Fitting a minibinder to the sheet and helix of an endonuclease

The surface this binder covers is a stretch of beta sheet and the helix that lies beside it, on an endonuclease from Candidatus Nealsonbacteria. Aromatic and aliphatic side chains fill the middle of the patch, with charged ones around the rim. The binder, a 78-residue miniprotein, meets it mainly with its first two helices and the short tail that precedes them. Nothing here comes from a binding experiment: every structure and every effect is a prediction.

The target sequence: MYWVYFLYSNSKRNVYVGCASDLKRRLKEHNDGLVESTKNRKPFTLIYKEKYDTLSLARRREDYIAPYA

The starting binder sequence: QEFVLEEEFIKVLEELEEEGDIEALKRILKLYIKVIVSENKIPSKKIYERIKKFLSKEEIKELVKSKEYKPIAKLLLQ

This is the structural model for those sequences.
């Protein structure tokens, strides 16, 4: 089970699109500054999530959405 | 299998509107449109009102390009 999710950056006022199998843990990692690509954009608000059965499906969805973030 | 965290999303939109950061507001609405068009989802009234208030018909047209046949695209272009 995999999530495609949007995080609103309260500091930069933009959206990060990601995917993860454990969304609660991943959100905490982002907000703790443990994700290199987003550490300068914390803190985050989770504003959207979609569930997918496989990583392949979630990755395809993420690739579709990310250019518009 | 997907859903908007509606209260959080609306709060973000309201904050950006109050602060006058219309470019950030529009960027987030454009991203949301790509999502709901691909899923053929109907936005809540509060989100729909902001789409119509802050995005032009031309901007919406560009976002739904290649998906104009979908009912949600037709609704957004009304």

At the outset, the binder's tail and first helix follow the target's strand from Thr45 to Lys49, then cross Tyr8 to reach Arg13. The second helix runs over the target's Val15, Phe6 and Tyr48, and alongside the helix bearing Arg61, Tyr64 and Tyr68. Each variant makes one change to the best design so far and is compared with it, beginning with the starting sequence.

The interaction between the target and the E2D variant is predicted to be unaffected. Glu2, in the binder's tail, only grazes the target's Lys49, Glu50 and Lys51. Aspartate keeps the negative charge on a shorter side chain and brushes just Lys49. Neither residue has much hold on the target, and the change is not kept.

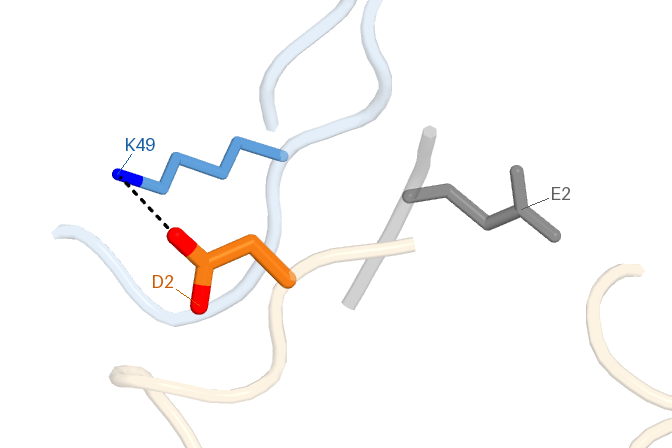
E2D beside the target's Lys49, with the old binder laid onto the new pose; in the close-ups the old side chain is gray, the new one orange and the target's residues blue. These views use one predicted model apiece and draw its polar contacts as dashes; only those that persist from model to model count as bonds in the text.

Binding to the target, given V35N, stays level in the prediction. Val35, on the binder's second helix, rests against the target's Phe6 and Tyr48. Asparagine keeps those contacts and hydrogen bonds to the target's Arg61 through both side chain and backbone, while the binder's Leu16 loses touch with the target's Tyr8. The new bonds may only repay the cost of putting a polar amide against aromatic rings. Valine stays.

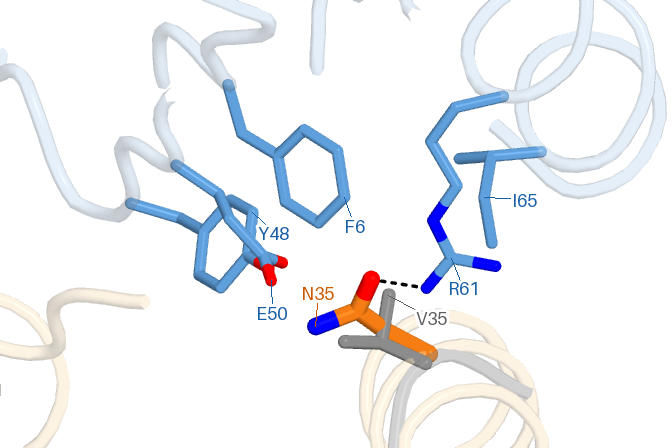
V35N among the target's Phe6, Tyr48, Glu50, Arg61 and Ile65.

Predicted affinity for the F3T variant stays the same. Phe3, in the binder's tail, makes a backbone-to-backbone hydrogen bond with the target's Lys49, and threonine makes it too. Such a bond needs no particular side chain, which probably explains why the ring can go at no cost. With nothing gained, the change is set aside.

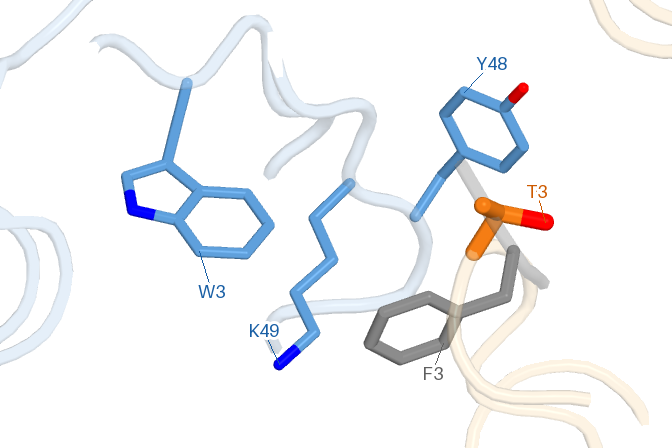
F3T near the target's Trp3, Tyr48 and Lys49.

For the K34T variant, the computed binding affinity holds steady. Lys34, on the binder's second helix, lies against the target's Tyr68, and the shorter, uncharged threonine does likewise. Elsewhere, the binder's Leu63 reaches Tyr68 and its Leu16 leaves the target's Tyr8. The tyrosine seems to need some nonpolar surface beside it rather than a positive charge. The starting design remains in place.

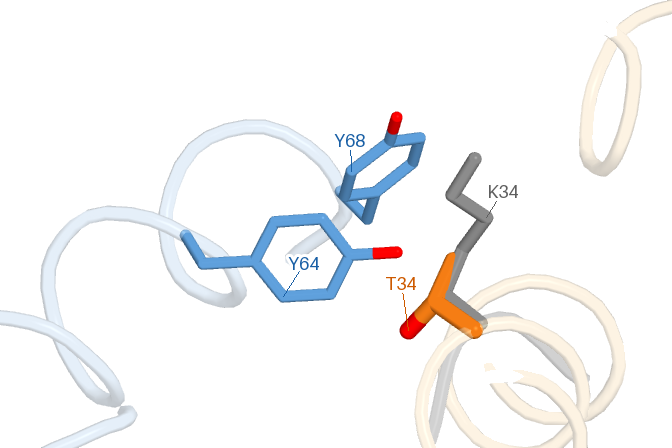
K34T with the target's Tyr64 and Tyr68.

The predicted outcome of A24F is a large loss of binding to the target. Ala24, on the binder's second helix, just skims the target's Arg13. Phenylalanine presses against the target's Tyr8, Arg13 and Asn14, but the binder's Leu16 and Ile28 both lose contact with Tyr8. The ring appears to wedge into a spot that was already well fitted and displace its neighbours, so the change is dropped.

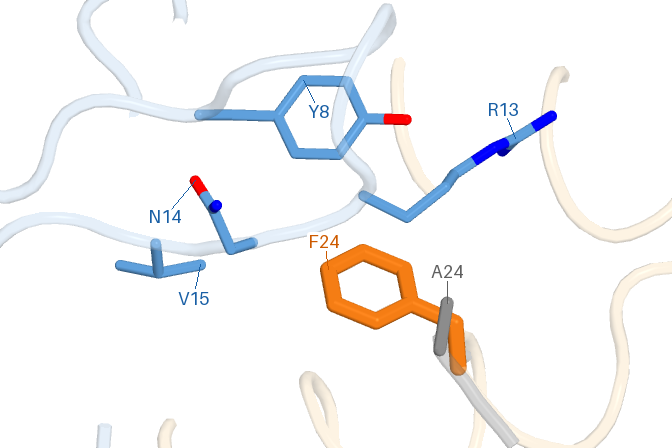
A24F against the target's Tyr8, Arg13, Asn14 and Val15.

The modelled interaction between the target and the K67A variant is unaffected. Lys67 sits in a later loop of the binder and has only a glancing encounter with the target's Tyr64. Alanine makes no lasting contact at all. A flexible lysine on the outskirts probably has little to contribute or lose, and the best design so far is unchanged.

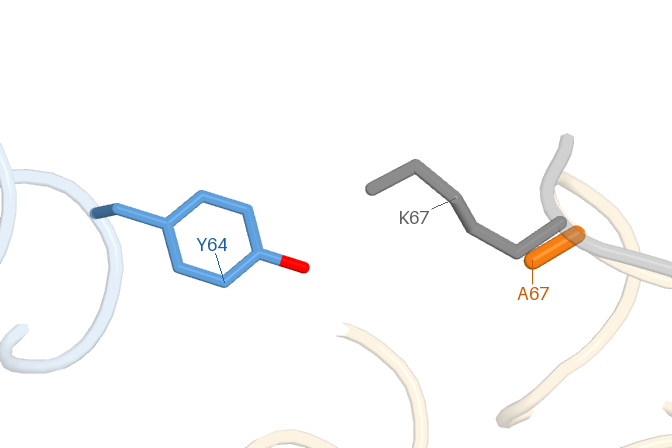
K67A and the target's Tyr64.

With F9Y, predicted binding to the target stays level. Phe9, on the binder's first helix, leans on the target's Ile47. Tyrosine keeps that contact and extends to the target's Phe6 and Tyr48, though its hydroxyl finds no hydrogen bond across the interface. The site evidently accepts either ring, and touching more of the target brings no reward here. Phenylalanine is retained.

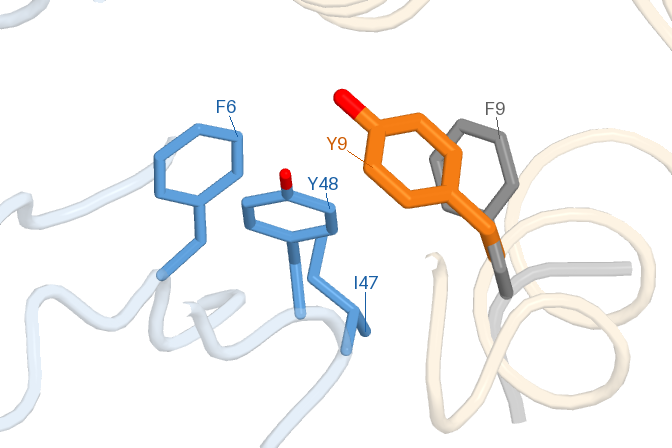
F9Y beside the target's Phe6, Ile47 and Tyr48.

Predicted affinity for the F3R variant stays the same. Unlike threonine, arginine gives up the backbone bond between the binder's position 3 and the target's Lys49, and settles on no other partner. The binder's Leu5 picks up a contact with Lys49 instead. Taken with F3T, this suggests a loosely held tail for which even that bond is dispensable. The change is not carried forward.

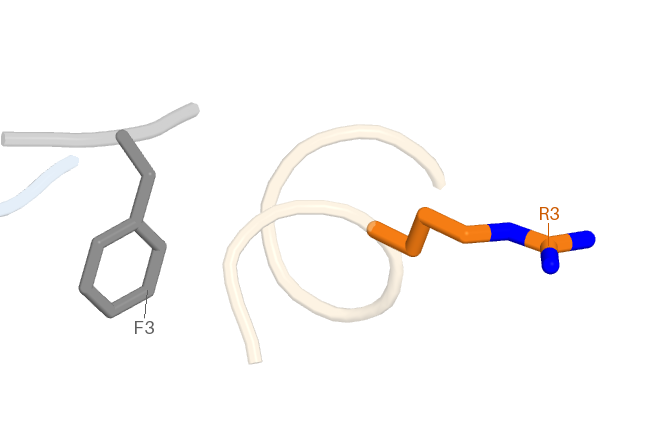
F3R with the old binder laid onto the new pose and no target residue close enough to be drawn.

For the L31Y variant, the predicted binding affinity declines. Leu31, in the middle of the binder's second helix, nestles among the target's Phe6, Val15, Tyr68 and Ala69. Tyrosine trades the Tyr68 contact for Val17 and Ile65, and hydrogen bonds to the backbone of Ala69. Around it, the binder's Lys30 meets the target's Tyr68, its Lys34 touches Tyr64 and bonds to that residue's backbone, and its Glu39 stops lying against Arg61. These shifts suggest that the larger ring fits only by nudging the helix out of position. Leucine stays.

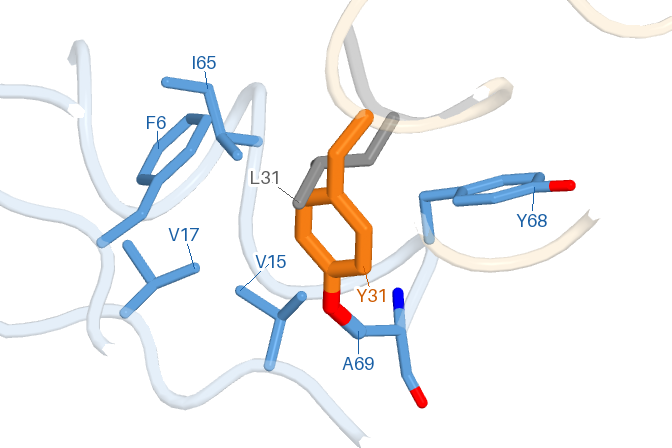
L31Y among the target's Phe6, Val15, Val17, Ile65, Tyr68 and Ala69.

The predicted outcome of L5T is a gain in binding to the target. Leu5, at the start of the binder's first helix, touches the target's Leu46 and Ile47 and shares a backbone hydrogen bond with Ile47. Threonine loses that bond but lies along the whole stretch from Leu46 to Lys49. Farther off, the binder's Asp21 settles against the target's Arg13. A compact, partly polar side chain may sit more comfortably than leucine beside an exposed strand. The L5T variant becomes the best design so far.

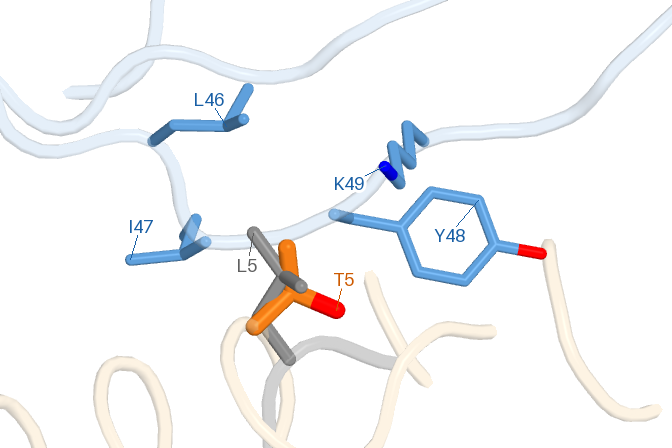
L5T along the target's Leu46, Ile47, Tyr48 and Lys49.

The interaction between the target and the V35Q variant is predicted to suffer badly. Glutamine keeps valine's contacts with the target's Phe6 and Tyr48, reaches Ile65 and hydrogen bonds to Tyr52. The binder's Leu31 also gains Ile65, its Glu39 bonds to Tyr52, and its Lys41 forms a salt bridge with the target's Glu50. Against that, the binder's Asp21 and Glu39 lose their close fit with the target's Arg13 and Arg61, respectively. Since the shorter asparagine was tolerated, length is a likelier problem than polarity alone. The change is discarded.

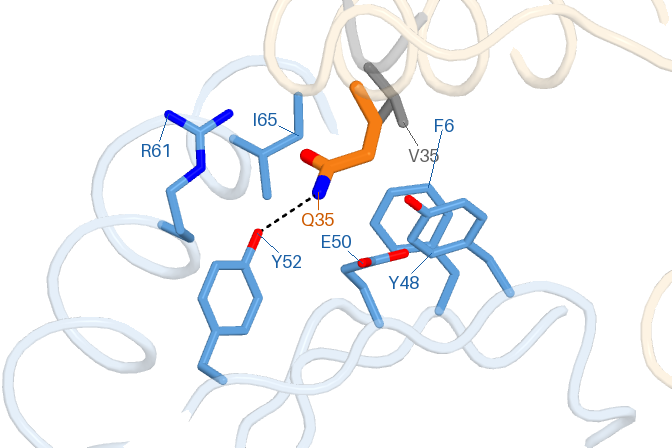
V35Q among the target's Phe6, Tyr48, Glu50, Tyr52, Arg61 and Ile65.

Binding to the target, given K34V, is expected to stay level. Where the binder's lysine touches the target's Tyr68, valine touches both Tyr64 and Tyr68. The binder's Val35 also gains the target's Ile65, and its Leu63 gains Tyr68. Lysine, threonine and valine all fare alike, which points to an undemanding edge position. The best design so far still carries only L5T.

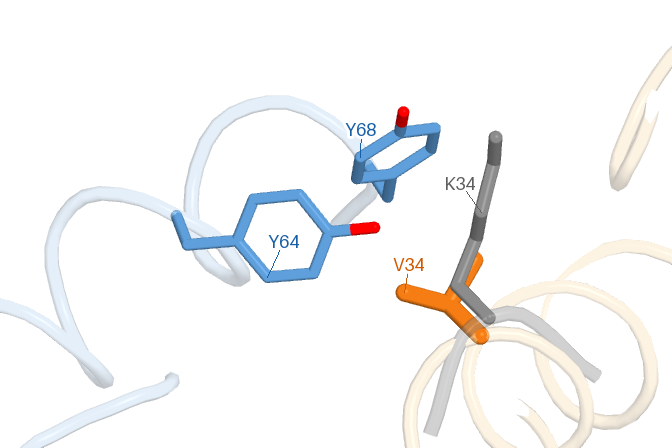
K34V next to the target's Tyr64 and Tyr68.

Predicted affinity for the L31K variant goes down sharply. The binder's leucine fills the hydrophobic hollow formed by the target's Phe6, Val15, Tyr68 and Ala69. With lysine, the complex cannot be placed reliably, so its contacts are unknown. A plausible reason is the cost of burying a charge with no acidic partner. Tyrosine also fell short here, so both shape and nonpolar character seem to count, and leucine is kept.

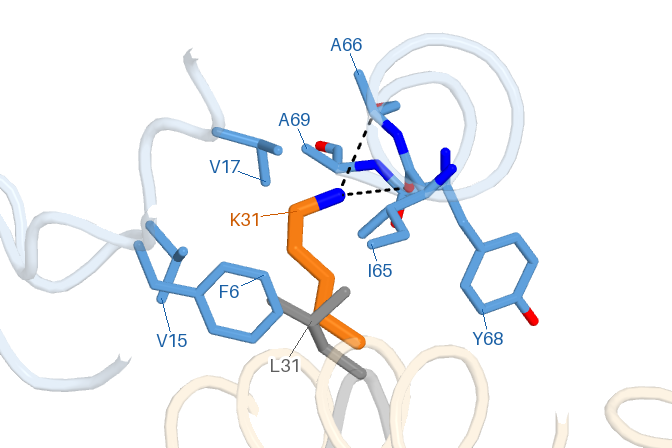
L31K with the target's Phe6, Val15, Val17, Ile65, Ala66, Tyr68 and Ala69.

For the V35A variant, the modelled binding affinity improves. Alanine touches the target's Phe6 and Tyr48 as valine does, and its backbone now hydrogen bonds to the target's Arg61. At the tail, the binder's Gln1 comes to rest on the target's Lys24 and bonds to its backbone. Asparagine made the backbone bond to Arg61 without any gain, so that bond is unlikely to be the whole story. A small, nonpolar side chain may let the helix sit closer without burying an amide. V35A joins L5T in the best design so far.

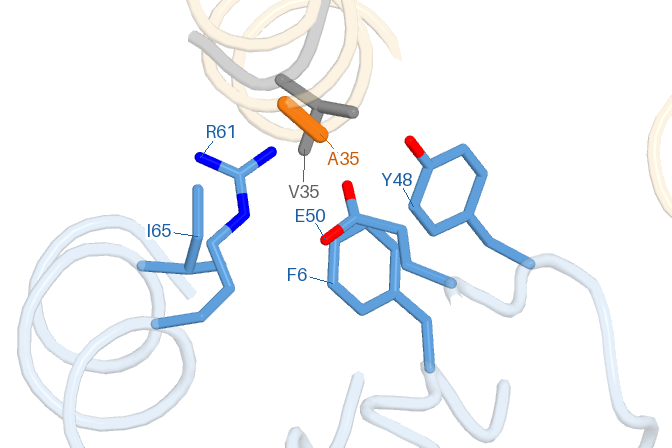
V35A among the target's Phe6, Tyr48, Glu50, Arg61 and Ile65.

The computed outcome of L16V is a loss of binding to the target. In the best design so far, Leu16 on the binder's first helix lies against the target's Arg13. Valine touches the target's Tyr8 instead. The binder's Val12 gains the target's Thr45 and Ile47, while its Ile28 loses Val15. The shorter side chain probably leaves the arginine less well supported, and valine is also a poorer helix former. Leucine remains.

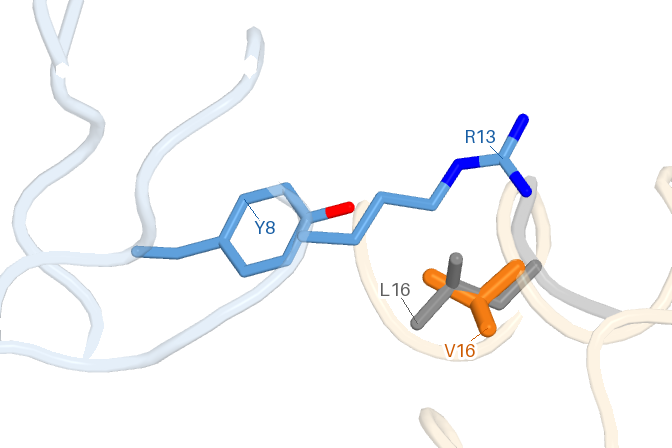
L16V near the target's Tyr8 and Arg13.

The interaction between the target and the R27K variant is unaffected in the prediction. Arg27, on the binder's second helix, hydrogen bonds to the backbone of the target's Arg13. Lysine preserves the charge but forms no persistent contact. The bond seems to be worth little, perhaps because water can replace it at the rim. The change is not adopted.

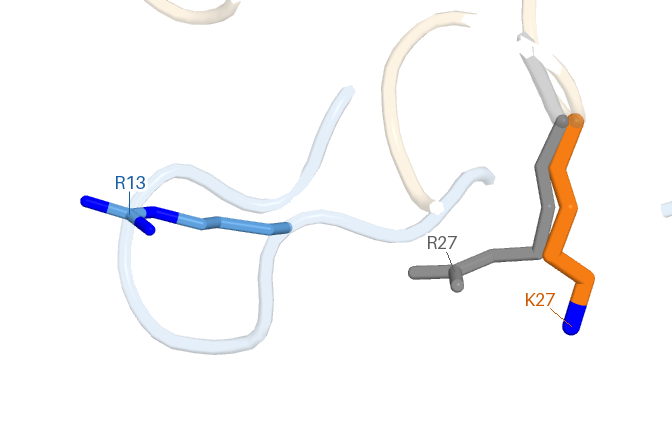
R27K and the target's Arg13.

With E8A, predicted binding to the target stays level. Glu8, on the binder's first helix, rests on the target's Thr45, whereas alanine only brushes Thr45, Leu46 and Ile47. The glutamate makes no salt bridge with the target and alanine suits a helix well, which may be why the trim costs nothing. It is not kept either.

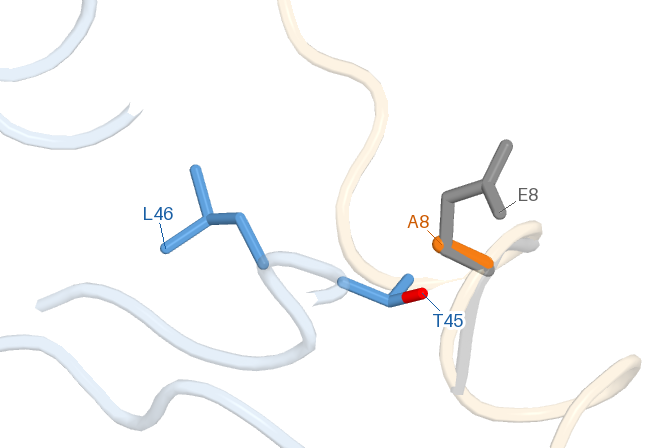
E8A beside the target's Thr45 and Leu46.

The best design overall is L5T+V35A. It is predicted to bind far better than the starting design, and its interface is modelled with confidence.

Its sequence: QEFVTEEEFIKVLEELEEEGDIEALKRILKLYIKAIVSENKIPSKKIYERIKKFLSKEEIKELVKSKEYKPIAKLLLQ

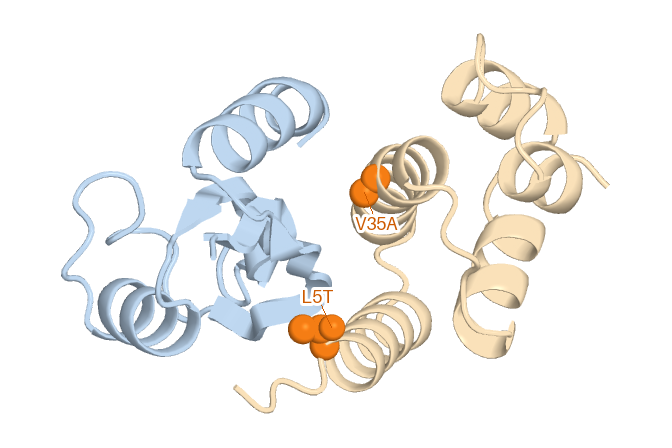
The whole final complex, with the target pale blue, the binder pale orange and the side chains that differ from the start as orange spheres.

What the predictions favor on this target is a close fit over the hydrophobic centre. The binder does best with leucine at 31, in the hollow by the target's Phe6, Val15, Tyr68 and Ala69, and alanine at 35, against Phe6 and Tyr48. Threonine at binder position 5 suits the target's strand from Leu46 to Lys49. Near the target's Tyr8 and Arg13, the binder should keep leucine at 16 and a small residue at 24. In the final model, the binder's Ile28 covers the target's Tyr8 and Val15, its Glu19 and Asp21 form salt bridges with Arg13, and its Ser38 and Glu39 hold Arg61, although none of these was varied.

Binder positions 2, 3, 8, 9, 27, 34 and 67 tolerate the changes tried without any predicted gain. The things to avoid are a charge or a large ring at 31, a long side chain at 35, bulk at 24 and shortening 16 to valine. Extra contacts and hydrogen bonds are a poor guide on this surface, where the predictions favor side chains that fit without disturbing their neighbours.